Interviewer: The target is a FadR/GntR family transcriptional regulator from Mycobacteriales.

Target sequence: MALQPVIRRSVPEAVFDQIATDVLSGELPAGSALPSERRLAEVFGVSRPAVREALKRLSAASLVEVRHGGVTTVRDFRRHAGLDLLPQLVFRDGELDAGG

Starting minibinder: SNKKRDKLIKALEELREEIKKIAKAIKKTKDEKEKKKLIKKLKKIAEIFKIVKKLLKRMAQQQ

Designer: All the structures and binding outcomes here are computed predictions, not measurements.

Interviewer: Binder Ala11, in helix 1, only grazes target Leu24. Is Ala11Thr an upgrade?

Designer: Yes, a predicted upgrade, and it becomes the baseline. Threonine hydrogen-bonds to the target's Leu24 backbone and Arg78, and rests against Phe77. Its hydroxyl and methyl probably suit this partly polar, partly greasy spot.

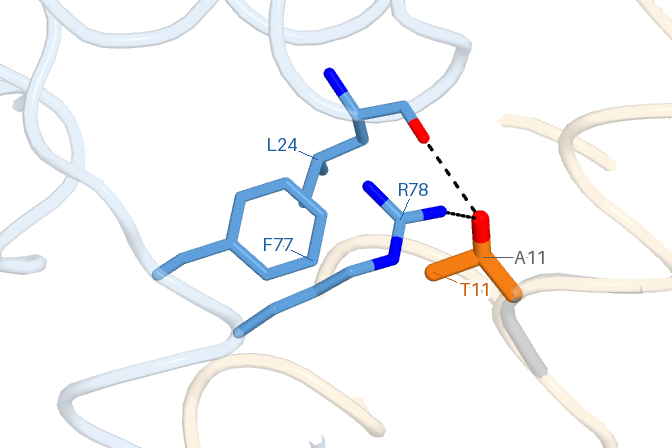
Ala11Thr beside target Leu24, Phe77 and Arg78, with the old side chain gray, the new one orange and target residues blue. These views use one predicted model apiece and draw its polar contacts as dashes; the text follows the consensus of the predictions, so the two can differ.

Interviewer: Binder Lys21 has no lasting target contact in this baseline. What does Lys21Glu do to affinity?

Designer: Predicted affinity holds steady, so the baseline stays. Glutamate finds no partner either. Binder Lys54 loses its salt bridge to target Asp17, apparently at little cost.

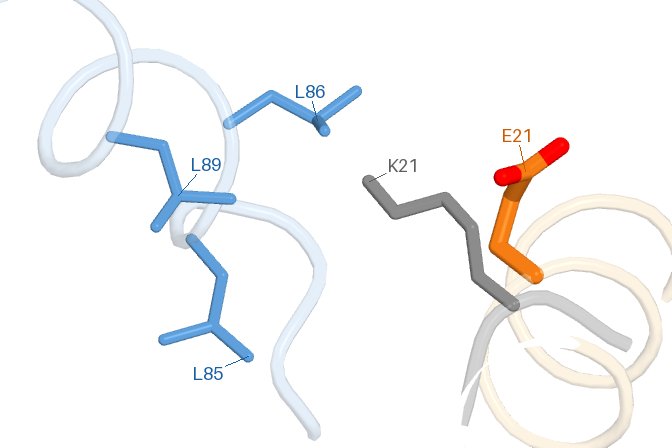
Lys21Glu with target Leu85, Leu86 and Leu89.

Interviewer: Binder Glu18 lies against target Gly82 and Leu83, and binder Ile45 against target Ala81, while binder Ile22 has no regular partner. Does Glu18Trp + Ile22His + Ile45Leu make the binder less effective?

Designer: No, it is predicted to be about equally effective, and we don't keep it. None of the new residues settles against the target, which suggests the lost contacts contribute little.

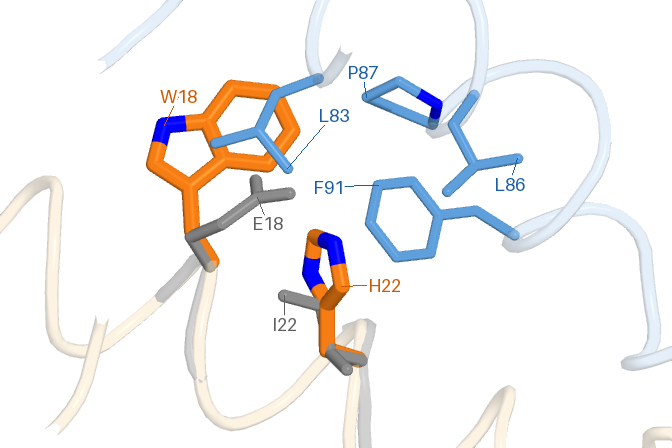
Glu18Trp + Ile22His with target Leu83, Leu86, Pro87 and Phe91.

Interviewer: Binder Leu8 touches target Leu24 and Ser25, and binder Ile48 touches target Phe77. Binder Arg58 bridges to target Glu13 and Asp17, beside Arg9. Is Leu8Val + Ile48Val + Arg58Tyr an upgrade?

Designer: No, a large predicted downgrade, and the binder repositions. Val8 no longer reaches target Leu24, Val48 only skims its neighbors, and Tyr58 keeps the Arg9 contact but neither salt bridge. Looser hydrophobic packing and lost charge pairing could both contribute.

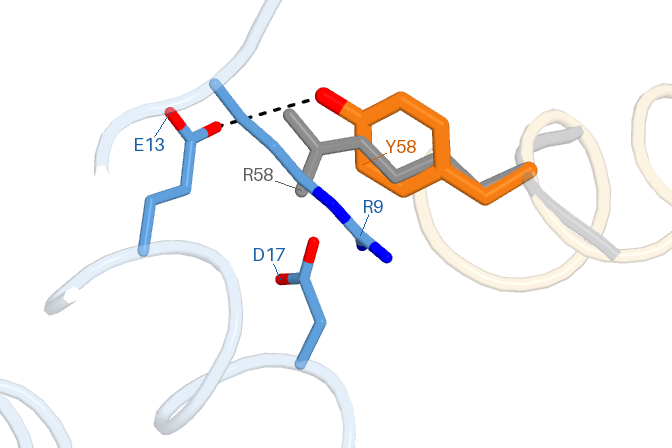
Arg58Tyr with target Arg9, Glu13 and Asp17.

Interviewer: Besides Arg58's bridges, binder Glu14 pairs with target Arg78, and binder Lys54 with target Asp17. What does Glu14Lys + Lys54Phe + Arg58Ser do to affinity?

Designer: It lowers predicted affinity. The salt bridges from these positions vanish, and Lys14 puts a positive charge beside target Arg78. The binder shifts, and its Thr11 loses the hydrogen bond to that arginine. Poorer charge matching is the likely cause, though no single mutation can be blamed.

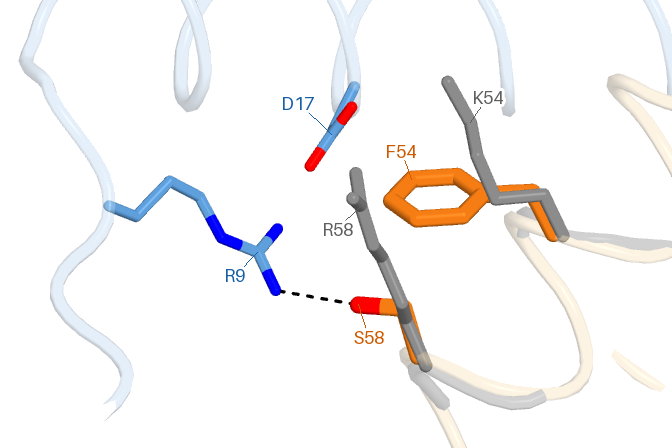
Lys54Phe + Arg58Ser with target Arg9 and Asp17.

Interviewer: Binder Lys41, in helix 2, just brushes target Ala81. Does Lys41His make the binder less effective?

Designer: No, the prediction is much the same, and the baseline stands. Histidine lies against target Ala81 and Gly82, but that seems too little to matter alone.

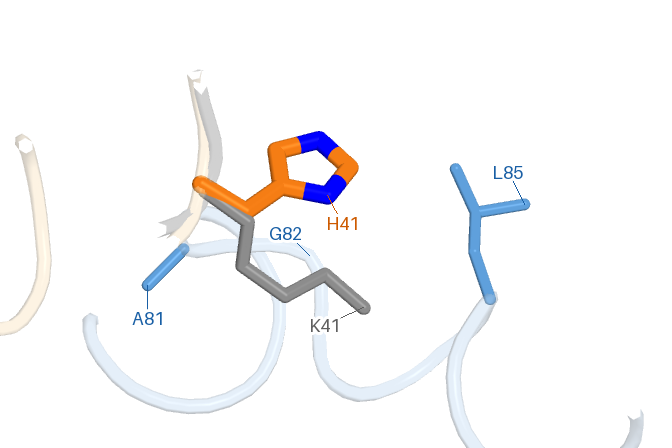
Lys41His with target Ala81, Gly82 and Leu85.

Interviewer: Back in helix 1, binder Leu8 and Thr11 engage the target around Leu24, while binder Glu14 and Glu18 meet its loop from Arg78 to Leu83. Is Leu8Glu + Thr11Ser + Glu14Gln + Glu18Asp an upgrade?

Designer: No, a severe predicted downgrade, with no reliable binding arrangement from which to read contacts. Plausibly, a charge at position 8 suits target Leu24 poorly, while removing Thr11's methyl and Glu14's charge adds to the damage.

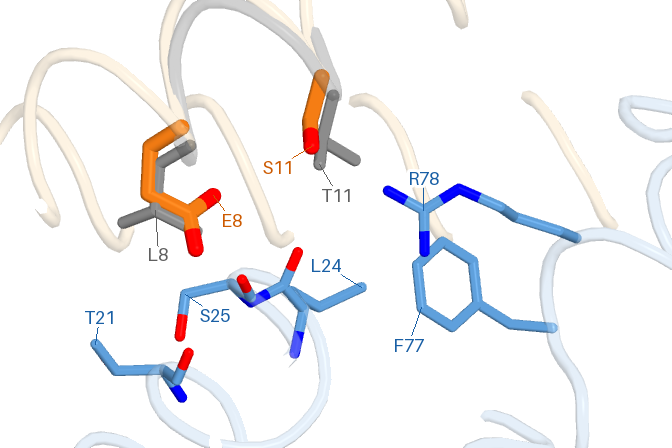
Leu8Glu + Thr11Ser overlaid on the baseline pose, with target Thr21, Leu24, Ser25, Phe77 and Arg78.

Interviewer: Binder Lys44 makes only glancing contact with target Ser62. What does Lys44Glu do to affinity?

Designer: Nothing meaningful in the prediction, so it isn't adopted. The pose moves, but glutamate sits just as lightly against that serine.

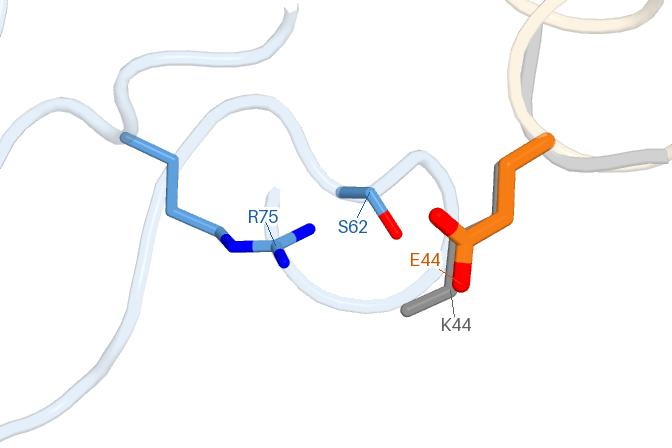
Lys44Glu with target Ser62 and Arg75.

Interviewer: Now those two lightly engaged lysines change along with binder Arg58, the partner of target Glu13 and Asp17. Does Lys41His + Lys44Glu + Arg58Lys make the binder less effective?

Designer: No, it is predicted to be more effective, and all three enter the baseline. In a shifted pose, His41 meets target His80, Glu44 settles against target Ser62, and Lys58 preserves both bridges. Binder Lys54 lets go of target Asp17, and binder Leu55 of target Thr21. Since the first two mutations do little separately, the gain may come from Lys58 or from the combination.

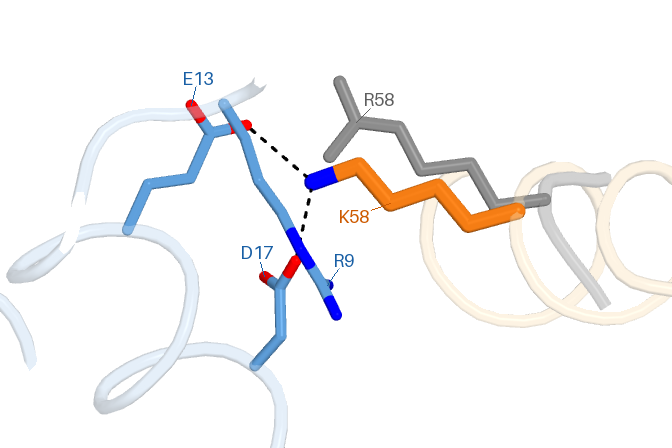
Arg58Lys with target Arg9, Glu13 and Asp17.

Interviewer: Binder Glu18 now grazes target Arg78 and Leu83, while binder Asp6, Lys37 and Glu47 have no consistent contacts. Is Asp6Arg + Glu18Leu + Lys37Ala + Glu47Val an upgrade?

Designer: Yes, the modeled binding improves, making this the baseline. Val47 packs against target Ala61, Leu18 and Ala37 make only faint contacts, and Arg6 makes none. As the binder shifts, its Thr11 leaves target Phe77, but its Ile45 moves onto that ring and its His41 hydrogen-bonds to Phe77's backbone. A better hydrophobic fit along helix 2 may explain the gain, though no mutation is isolated.

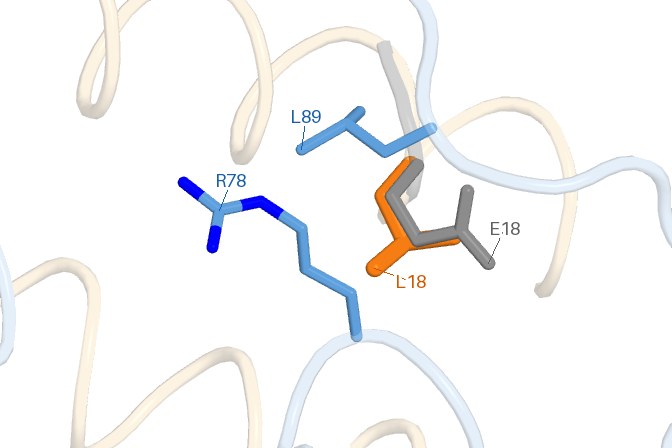
Glu18Leu with target Arg78 and Leu89.

Interviewer: Binder Leu15 rests on target Phe77, and binder Leu55 on target Asp17 and Ala20. Binder Leu18 skims target Arg78, and binder Arg5 is unengaged. What does Arg5Met + Leu15Phe + Leu18Gln + Leu55Phe do to affinity?

Designer: Predicted affinity falls sharply. Phe15 still touches target Phe77, and Phe55 reaches further, to target Thr21 and Leu24. But the binder moves: its His41 and Ile45 lose Phe77, and its Lys4 replaces Lys7 as the partner of target Glu27. The bulky rings may push it out of position.

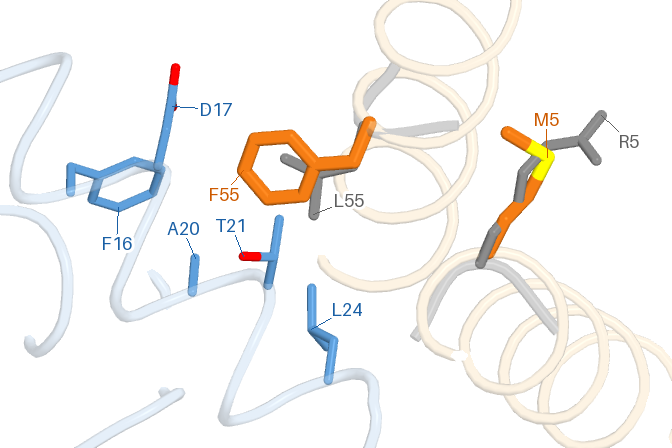
Arg5Met + Leu55Phe with target Phe16, Asp17, Ala20, Thr21 and Leu24.

Interviewer: The binder's own Glu13 has no stable contact with the target. Does Glu13Ala make it less effective?

Designer: No, it is expected to bind about equally well, and the baseline is unchanged. Alanine is just as uninvolved, consistent with a position outside the interface.

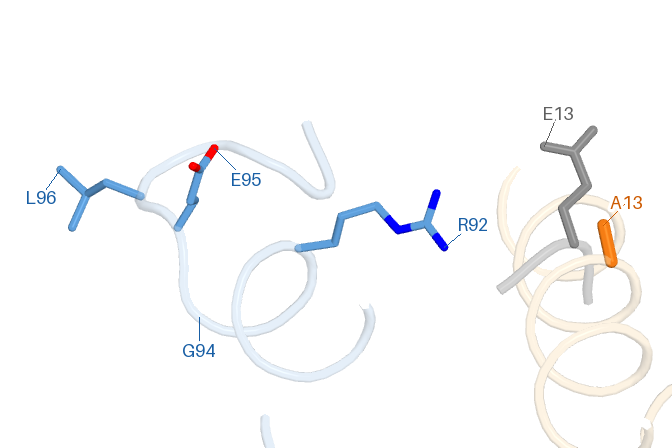
Glu13Ala with target Arg92, Gly94, Glu95 and Leu96.

Interviewer: Binder Lys4 pairs with target Asp22, binder Thr11 bonds to the backbone of target Leu24, and binder Ala25 has no partner. Is Lys4Arg + Thr11Asp + Ala25Tyr an upgrade?

Designer: No, a predicted downgrade. Arg4 keeps its bridge, Asp11 gains one to target Arg78, and Tyr25 reaches target Leu86. However, the backbone hydrogen bond goes, the pose shifts, and binder Lys7 loses target Glu27. Those losses may outweigh the additions, since aspartate cannot donate a hydrogen bond as threonine does.

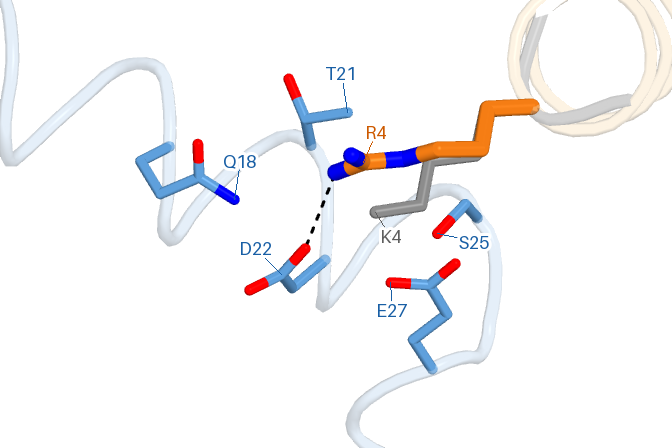
Lys4Arg with target Gln18, Thr21, Asp22, Ser25 and Glu27.

Interviewer: Binder Arg5 and Arg6 are unengaged. Binder Leu8 covers target Leu24 and Ser25, and binder Leu55 target Asp17 and Ala20. What does Arg5Lys + Arg6Lys + Leu8Pro + Leu55Ile do to affinity?

Designer: It greatly lowers predicted affinity. Pro8 loses both contacts, and Ile55 keeps only Ala20. The binder shifts, bringing its Thr11 against target Leu24 but parting its Lys4 from target Asp22. Proline disrupts helices, so it is a likely contributor.

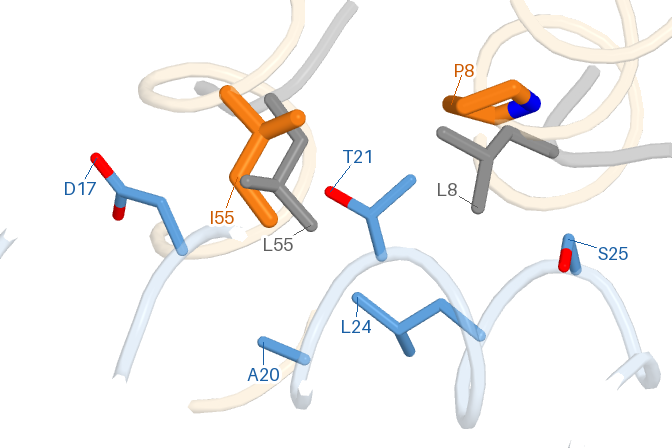
Leu8Pro + Leu55Ile with target Asp17, Ala20, Thr21, Leu24 and Ser25.

Interviewer: Binder Lys7 touches target Ser25 and forms a salt bridge with Glu27. Does Lys7Leu make the binder less effective?

Designer: Yes, less effective in the prediction. Leucine keeps the serine contact but cannot pair with glutamate. The pose moves, and binder His41 loses its hydrogen bond to target Phe77. This mutation comes alone, so it is good evidence that the lysine helps, probably through its charge.

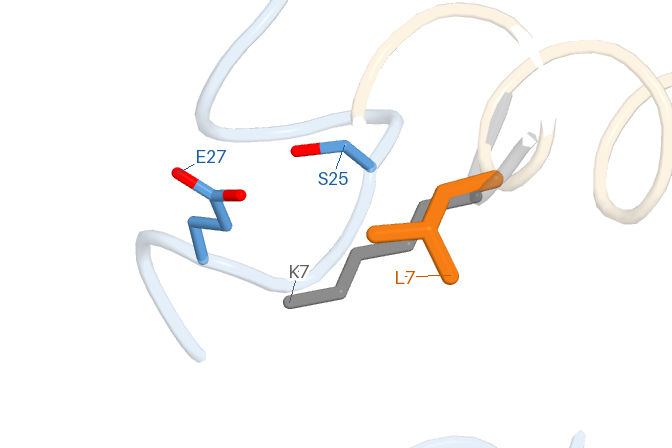
Lys7Leu with target Ser25 and Glu27.

Interviewer: Binder Leu15 sits on target Phe77, and binder Leu55 on target Asp17 and Ala20, while binder Arg6 and Glu17 lack partners. Is Arg6Leu + Leu15Lys + Glu17Lys + Leu55Tyr an upgrade?

Designer: No, a major predicted downgrade, and no dependable pose emerges. Lys15 may force a charge into a hydrophobic contact, and Tyr55 may be too large, but both are inferences.

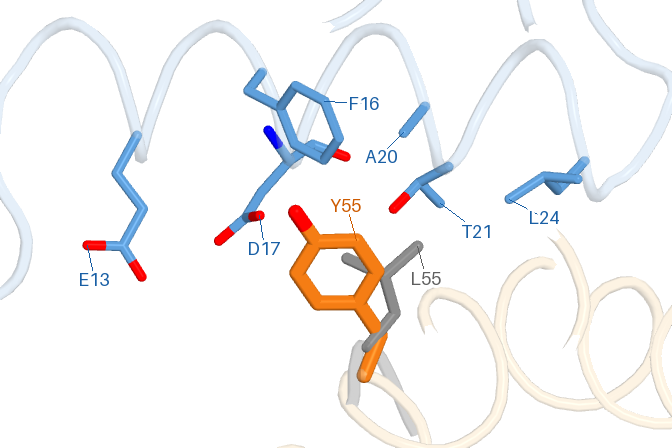
Leu55Tyr overlaid on the baseline pose, with target Glu13, Phe16, Asp17, Ala20, Thr21 and Leu24.

Interviewer: Which design comes out best overall?

Designer: The one carrying Ala11Thr, then Lys41His + Lys44Glu + Arg58Lys, then Asp6Arg + Glu18Leu + Lys37Ala + Glu47Val. It is predicted to bind far better than the start, with a confidently modeled interface.

Final sequence: SNKKRRKLIKTLEELRELIKKIAKAIKKTKDEKEKKALIKHLKEIAVIFKIVKKLLKKMAQQQ

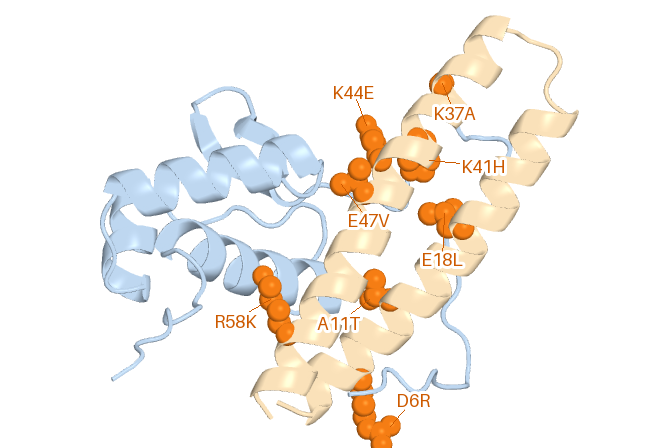
The final complex, with the target pale blue, the binder pale orange and side chains that differ from the start as orange spheres.

Interviewer: What does this target want from a binder?

Designer: The predictions favor a center of aliphatic side chains. Binder Leu8 and Val52 cover target Leu24, and binder Leu15, Ile45 and Ile48 gather on target Phe77. Binder Val47, Ile51 and Leu55 meet target Ala61, Phe16 and Ala20, respectively. Binder Thr11 and His41 add hydrogen bonds to the target's backbone.

Around that center, they favor complementary charges: positive binder residues at 4, 7 and 58 for target Asp22, Glu27 and the Glu13/Asp17 pair, and negative ones at 14 and 44 for target Arg78 and Arg75.

They disfavor removing the charges at 7, 14 or 58, shrinking Leu8 or replacing it with a charge or proline, and putting aromatic rings at 55. Apart from Thr11 and Lys7, these preferences rest on modeled contacts and grouped mutations, so they are less certain.